# Shaping an antibody against a Neisseriaceae HMA domain

The target is a protein from Neisseriaceae that contains a heavy-metal-associated (HMA) domain. Its binding site lies mostly on beta strands, with parts of the neighbouring loops and helices.

Target sequence: MSQSKMTITGLSNKADADKVAENTASVVGVKFVNVNYEQGFAIITHGDDFDAEAFKAAVNNLGFTAA

Starting antibody Fv: VH: QVQLPESGPRLVKPSETLSLTCSVSGESINSGKTEWTWIRQHPGKGLEWIGNIFDSENPDYSPSLKTRLTISIDTSKNQFYLRLNSATAADTAVYYCARDGFIFDDDDGQNAYDAVWGQGTTVTVSS VL: DIVMTQSPLSLPVTPGEPASISCRSSQSLLSGNVTPPLDWYLQKPGQSPQLLIYLVDLRASGVPDRFSGSGSGTYFTLKISRVEAEDVGVYYCMQESSSTNTFGQGTKVEIK

In silico complex, binder last:
């Protein structure tokens, strides 16, 4: 099991962070997601089958920008 | 605070099994959020990753040790273990257990990553 | 198996001056456009290793801001903006981007 970091812009508050975490939890390979809205990133704990592009798409669909 | 004392025999004879215990205190080993790791350091050398285990799931092993290596967990004793079969002098090292710190998000949006290592235990393999 | 190669292996420093250590991986650590799990550890003389930097550029709790990390792909750097006497020891990079983890061979930092 591993961790990865993804930069996310457009986060303003804890509610935005919670929305990202809630809507990305079902992405393939994700175990859990920690979102830091103040520094603008998510830390993803995941397996080897992690679908990073699906994660990025889920974030973008919420109106934030995943780098 | 989380503490990870290593214990086990300090002297192991060649061909015998090297067995170590890491006793976890200050945290439940069955949290579902942490990885428990064995690392060793040969005399005068750098760090070598041995393997890890995520709660009670199957462990990941260093390819060079895989055929001799077993890492296991006992959640009722809050311990995890290293067994290295067919020991040789090349297995002489300081052995560390470690907790891979996962990010914990407090409600103020801060993340903290704490990796905690044991103090290490020296194991000598000789006749 | 991903090999991590550090440079330099020995780094004599003068207190107050900057220092830089590099770590190169034998293959790209990128995983789907995310920051890879590349960490930096310091082992001070007679002590267990302690985490300095994780995920390339995040400082661990309690680590002074004179330590910074950067890099991507196959090339990663740890910088100390102003070396202090307490910074002596052996620095290791480590990758966790596969099912196996790999340490670099270490960089010994000492006061000259």
């Amino acid at each position: 099991m591993s961790q990865s970091k993804m930069t996310i812009t457009g986060l303003s508050n804890k509610a935005d962070a919670d929305k990202v975490a809630e809507n990305t939890a079902s992405v393939v390979g994700v175990k859990f997601v920690n979102v830091n809205y103040e520094q603008g990133f998510a830390i993803i704990t995941h397996g080897d089958d992690f679908d990073a592009e699906a994660f990025k798409a889920a974030v973008n669909n919420l109106g934030f920008t995943a780098a | 605070q989380v503490q990870l004392p290593e214990s086990g025999p300090r002297l192991v004879k060649p061909s015998e099994t090297l067995s170590l215990t890491c006793s976890v205190s200050g945290e439940s080993i069955n949290s579902g959020k942490t990885e428990w790791t064995w690392i060793r350091q040969h005399p005068g050398k750098g760090l070598e990753w041995i393997g890890n285990i995520f709660d009670s799931e199957n462990p990941d092993y260093s390819p060079s040790l895989k055929t001799r290596l077993t890492i296991s967990i006992d959640t009722s004793k809050n311990q995890f273990y290293l067994r290295l079969n067919s020991a040789t002098a090349a297995d002489t090292a300081v052995y560390y257990c470690a907790r891979d710190g996962f990010i914990f998000d407090d409600d103020d949006g801060q993340n903290a990553y704490d990796a905690v290592w044991g103090q290490g235990t020296t194991v000598t393999v000789s006749s | 198996d991903i090999v991590m190669t550090q440079s330099p292996l020995s780094l004599p420093v003068t207190p107050g001056e900057p220092a830089s250590i590099s770590c190169r991986s034998s293959q790209s650590l990128l995983s789907g456009n995310v920051t890879p799990p590349l960490d930096w550890y310091l082992q001070k003389p007679g002590q267990s290793p302690q985490l300095l930097i994780y995920l390339v550029d995040l400082r661990a709790s309690g680590v002074p801001d004179r330590f910074s990390g950067s890099g991507s792909g196959t090339y990663f750097t740890l910088k100390i903006s102003r070396v202090e006497a307490e910074d002596v020891g052996v620095y290791y990079c480590m990758q966790e981007s596969s099912s196996t983890n790999t340490f670099g061979q270490g960089t010994k930092v000492e006061i000259k």

All structures and binding effects here come from computation, not measurement. Numbering is sequential along each chain. Antibody residues are marked heavy or light, and unmarked residues belong to the target. Each design modifies the incumbent, the best design so far, and is compared with it.

## Design 1: heavy F104P

Heavy F104, in CDR-H3, has no steady target contact. Is proline here beneficial, detrimental or neutral?

Result: Strongly beneficial, by prediction, and this becomes the incumbent. Proline makes no steady contact either, but the pose shifts: heavy F102 gains packing on N34 and I43, and heavy F54 on T45. Proline restricts the backbone, so it may favor a loop shape that fits the strands.

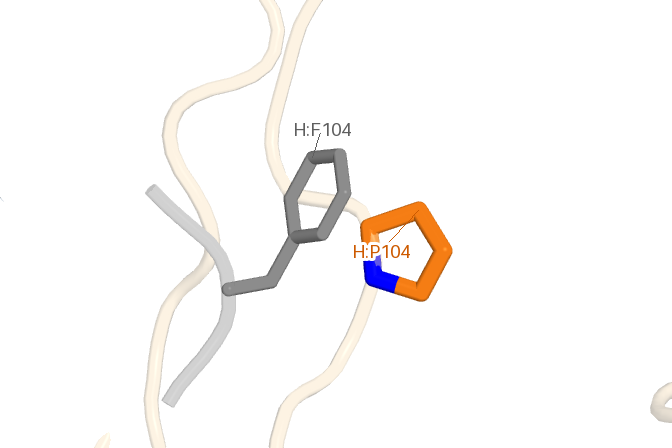
Heavy F104P, with the old side chain gray and the new one orange; target residues, blue in close-ups, are too distant to appear here. Each close-up shows one of several predicted models, with close polar atoms joined by dashes; a bond that most other predictions lack is treated as absent in the text.

## Design 2: light V34Y and T35S

In CDR-L1, light V34 hydrogen-bonds to S4 through its backbone, while light T35 packs on K5 and bonds to its backbone. What would you expect from tyrosine and serine?

Result: Expect much weaker binding. Tyrosine reaches K5, M6 and K56, and serine still touches K5, but both hydrogen bonds disappear. So do those from light N33 to S2, Q3 and S4. The bulky ring may displace the loop, though neither substitution is isolated.

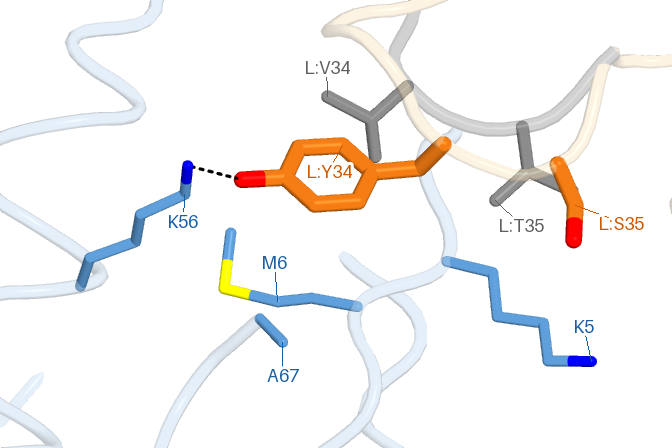
Light V34Y and T35S with target K5, M6, K56 and A67.

## Design 3: heavy I103E and light P37A

Heavy I103 has no steady contact, and light P37 only grazes S2 and Q3. Might this variant bind more poorly?

Result: Yes, poorer binding is expected. Alanine packs on Q3, glutamate finds no partner, and light N33 loses its bonds to S2, Q3 and S4. Removing proline may loosen CDR-L1, but either change could be responsible.

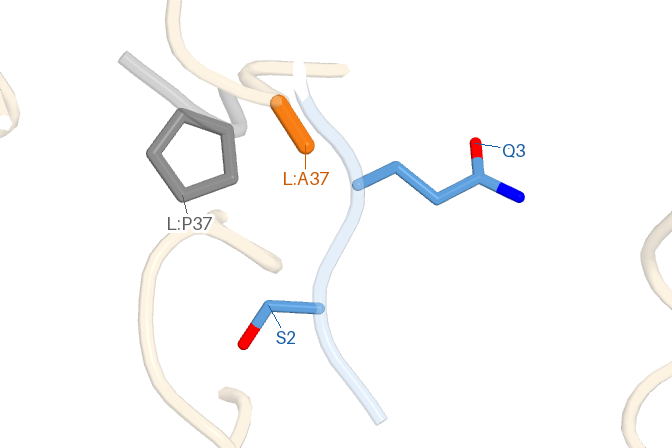
Light P37A with target S2 and Q3.

## Design 4: light V34L

Light V34 contacts S4 through a backbone hydrogen bond. If you tried leucine, what would you anticipate?

Result: A predicted decline. Leucine packs on S4, M6 and F50, but that backbone bond goes, along with the light N33 bonds to S2, Q3 and S4. In this setting, the extra hydrophobic contact apparently does not repay the loss.

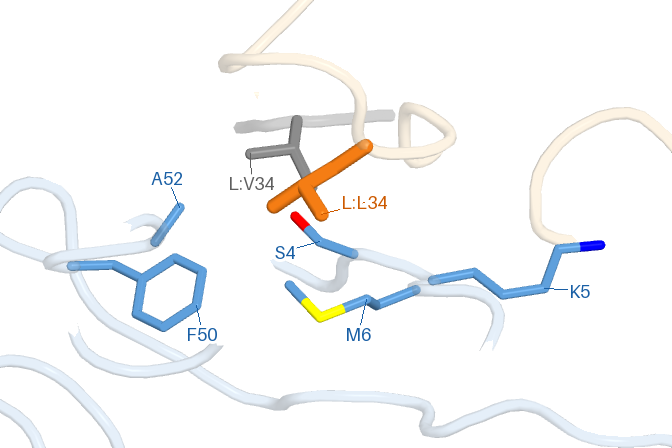
Light V34L with target S4, K5, M6, F50 and A52.

## Design 5: heavy F102L and light S99D

Heavy F102 rests on F32, N34 and I43, while light S99, in CDR-L3, has no steady contact. Is this pair beneficial, detrimental or neutral?

Result: Strongly detrimental in the model. The pose shifts, leucine packs on Q3 and I43, and aspartate lands near D48. Repulsion between the two acids is a plausible cause, although the pair hides each substitution's share.

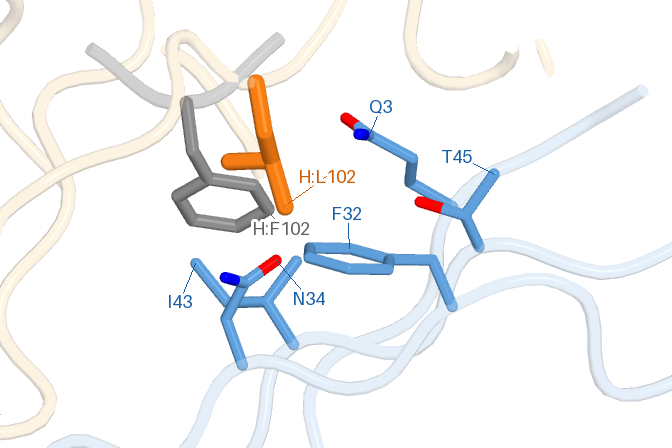
Heavy F102L with target Q3, F32, N34, I43 and T45.

## Design 6: light N33D and T35I

Light N33 hydrogen-bonds to S2, S4, H46 and the Q3 backbone. Light T35 packs on K5 and bonds to its backbone. What would you expect from aspartate and isoleucine?

Result: Expect much weaker binding. Aspartate forms a salt bridge with K56 but sits near the like-charged E53, while isoleucine packs on K5 and pairs with its backbone. Unlike asparagine, aspartate cannot donate side-chain hydrogen bonds, which may explain why the old network disappears.

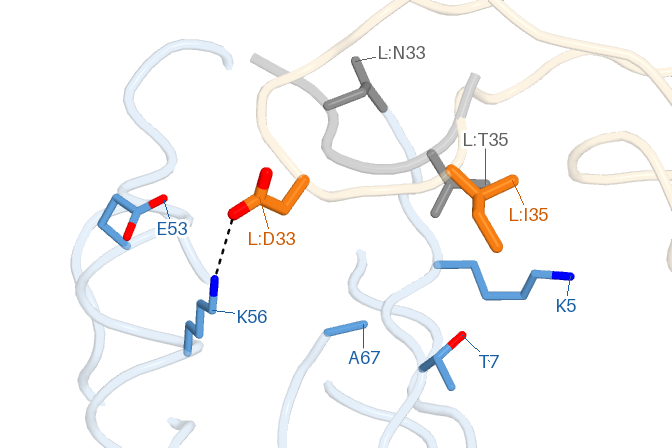
Light N33D and T35I with target K5, E53, K56 and A67.

## Design 7: light E96A

Light E96, in CDR-L3, bonds to S2 through its backbone. Might alanine bind more poorly?

Result: Yes, poorer binding is predicted. The backbone bond survives, yet light N33 again loses its bonds to S2, Q3 and S4. The effect seems indirect, and the contacts at the substituted position do not explain it.

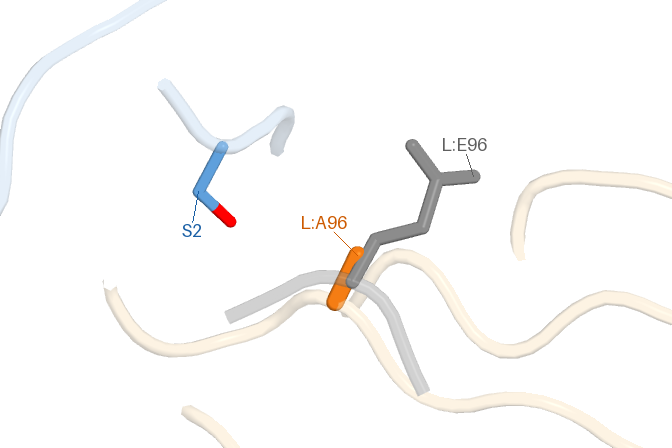
Light E96A with target S2.

## Design 8: light Y54T and S98T

Light Y54 is a framework residue without steady target contact. Light S98 pairs with the M1 backbone and packs on G47 and D48. What would you anticipate from two threonines?

Result: A large predicted decline. The pose shifts, light T54 makes no steady contact, and light T98 merely brushes M1, S2 and D48. Its added methyl may crowd this spot, or the lost tyrosine may have supported nearby loops.

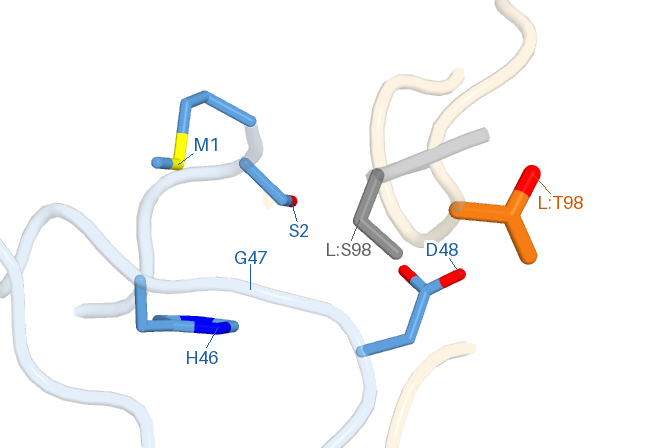
Light S98T with target M1, S2, G47 and D48.

## Design 9: heavy Q110H and N111T

In CDR-H3, heavy Q110 lies against N36 and Y37, and heavy N111 scarcely reaches N34. Are histidine and threonine beneficial, detrimental or neutral?

Result: Strongly detrimental, as computed. Histidine bonds to E38 instead, and threonine packs on N34, while heavy F54 leaves T45 and light N33 loses bonds. The local gains may come at the expense of the wider fit.

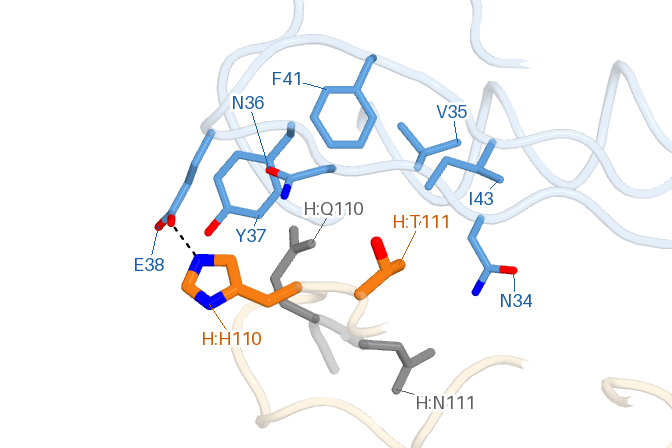
Heavy Q110H and N111T with target N34, N36, Y37 and E38.

## Design 10: heavy F54H and light L58A

Heavy F54, in CDR-H2, packs on M1, K31 and T45. Light L58, in CDR-L2, packs on K5 and F41. What would you expect from histidine and alanine?

Result: Expect much weaker binding. No reliable pose emerges, so new contacts cannot be assigned. Both substitutions reduce hydrophobic surface, which may weaken two separate supports at once.

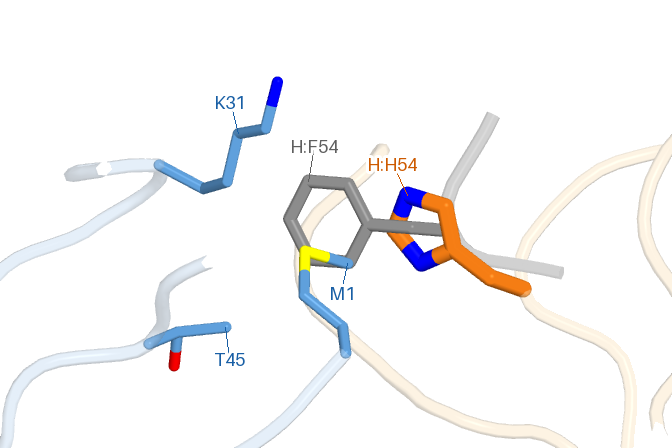
Heavy F54H with target M1, K31 and T45.

## Design 11: heavy F102L and light E96A

Heavy F102 packs on F32, N34 and I43, and the light E96 backbone bonds to S2. Might these substitutions together bind more poorly?

Result: No; binding is predicted to improve, and this becomes the incumbent. The pose shifts, leucine packs on Q3 and T45, and alanine keeps the S2 bond. The backbones of heavy I103 and P104 now bond to Q3 and N34, respectively. Light E96A alone fared worse, so the gain seems to need leucine, perhaps because its smaller size lets CDR-H3 settle closer.

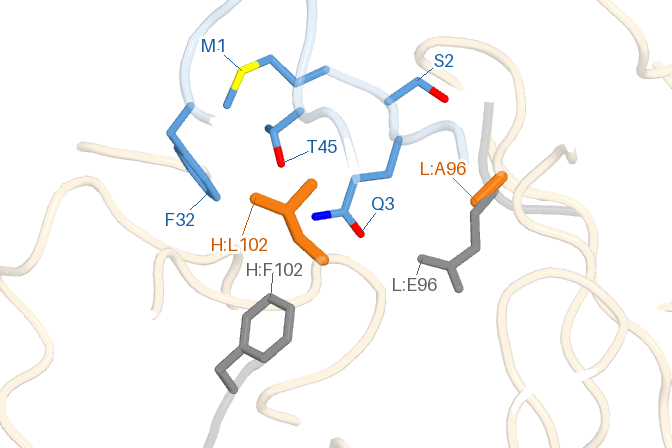
Heavy F102L and light E96A with target S2, Q3, F32 and T45.

## Design 12: light S99D

Light S99 still has no steady contact. If you tried aspartate by itself, what would you anticipate?

Result: A large predicted decline. Aspartate bonds to the M1 backbone but presses against D48, and heavy I103 loses Q3. Charge repulsion fits both this outcome and design 5.

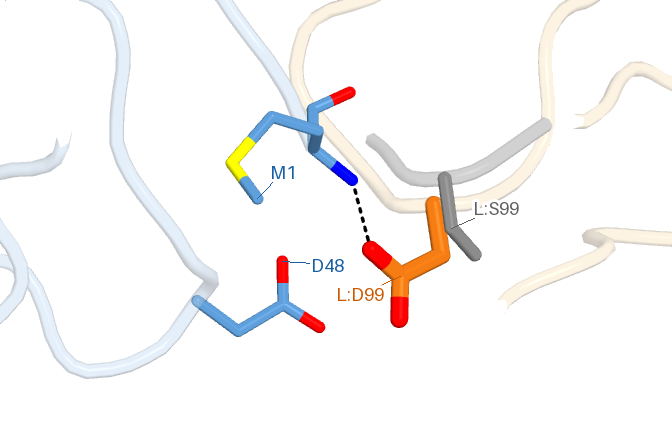
Light S99D with target M1 and D48.

## Design 13: heavy K33N and light S31K

Heavy K33, in CDR-H1, grazes F32, and light S31 grazes A52. Is this pair beneficial, detrimental or neutral?

Result: Neutral, by prediction, so the incumbent stays. Asparagine packs on F32, while lysine finds no steady partner. These peripheral changes may matter little, or may cancel.

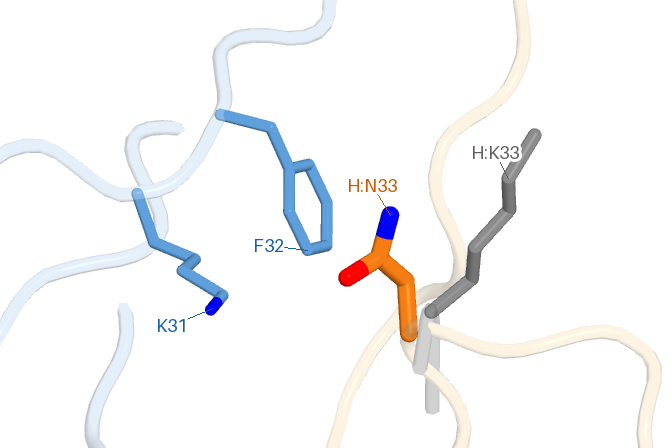
Heavy K33N with target K31 and F32.

## Design 14: heavy K33N and light V34L

Heavy K33 makes only glancing contact with F32, and light V34 now packs on S4 and M6. What would you expect from asparagine and leucine?

Result: Expect stronger binding; this becomes the incumbent. Asparagine packs on F32, and leucine keeps S4 and M6 while adding F50. Unlike in design 4, no hydrogen bonds are sacrificed, which may let the extra packing pay off. Neither substitution is tested alone on this background.

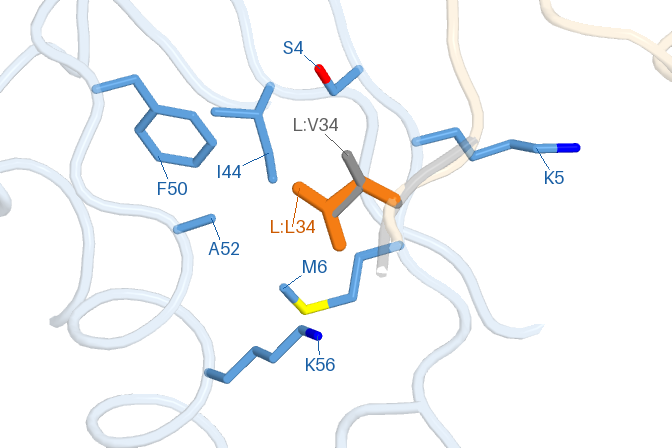
Light V34L with target S4, M6 and F50.

## Design 15: heavy I103E

Heavy I103 now packs on Q3 and I43 and bonds to Q3 through its backbone. Might glutamate bind more poorly?

Result: Yes, far poorer binding is expected. Glutamate touches F32 instead, and heavy P104 loses its bond to N34. A charged side chain probably suits the surface around I43 badly, unseating the loop.

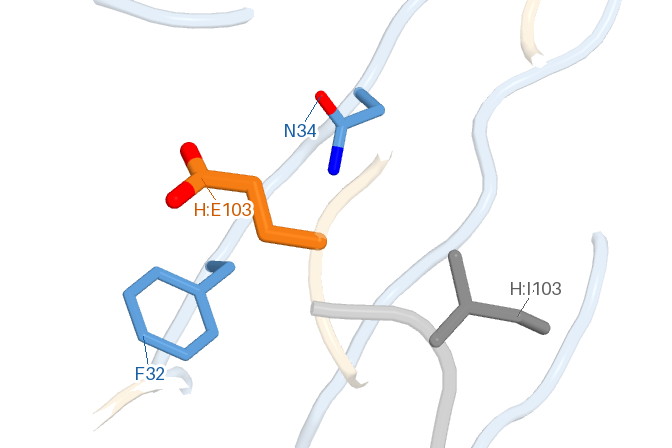
Heavy I103E with target F32 and N34.

## Design 16: heavy A112V and light P37A

Heavy A112, in CDR-H3, has no steady contact, and light P37 packs on Q3. What would you anticipate from valine and alanine?

Result: A predicted decline. Valine gains no steady contact. Alanine keeps the packing and adds a backbone bond to Q3, but heavy I103 loses Q3 and heavy L102 loses T45. The two loops may compete for Q3, though neither substitution is isolated.

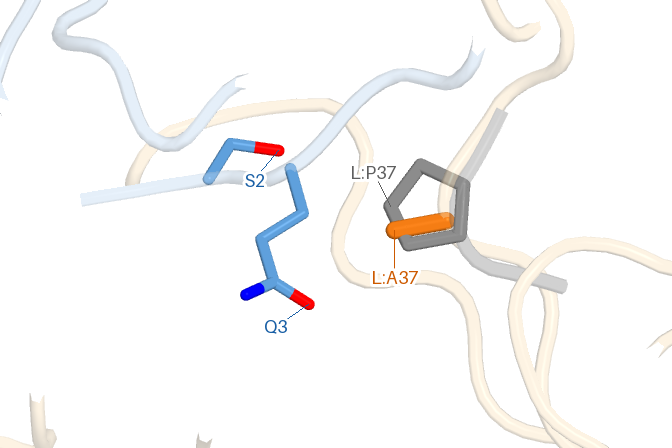
Light P37A with target S2 and Q3.

## What this target wants

Design 14 is the overall best, carrying heavy K33N, F102L and F104P with light V34L and E96A. Its modelled interface is confident, and its predicted binding is far better than at the start.

Final sequence: VH: QVQLPESGPRLVKPSETLSLTCSVSGESINSGNTEWTWIRQHPGKGLEWIGNIFDSENPDYSPSLKTRLTISIDTSKNQFYLRLNSATAADTAVYYCARDGLIPDDDDGQNAYDAVWGQGTTVTVSS VL: DIVMTQSPLSLPVTPGEPASISCRSSQSLLSGNLTPPLDWYLQKPGQSPQLLIYLVDLRASGVPDRFSGSGSGTYFTLKISRVEAEDVGVYYCMQASSSTNTFGQGTKVEIK

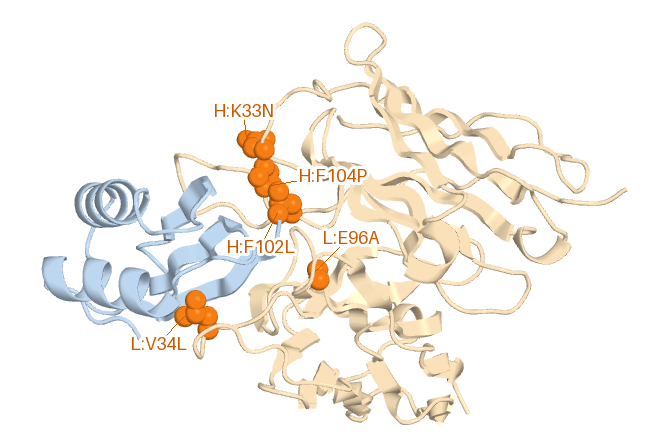
The final complex, target pale blue and binder pale orange, with side chains changed from the start as orange spheres.

The predictions favor a CDR-H3 seated against the strands: leucine at heavy 102 on Q3 and T45, isoleucine at heavy 103 on Q3 and I43, and proline at heavy 104, its backbone bonding to N34. Polar heavy Q110 covers N36 to E38, and heavy N33 and F54 rest on F32 and K31.

In the light chain, the favored design places hydrophobic L34 against M6 and F50, L55 against I43, and L58 against F41. Light T35 pairs with the K5 backbone, while acidic light D57 meets its charge. The backbones of light A96 and S97 hold S2.

The clearest things to avoid are acidic side chains at light 99, beside D48, and at heavy 103. Paired substitutions also suggest caution about bulk at light 34 and 98, removing light P37, or trimming heavy F54 and light L58. Context matters throughout: light E96A and V34L each fare worse alone on an earlier incumbent, yet both belong to the best predicted design.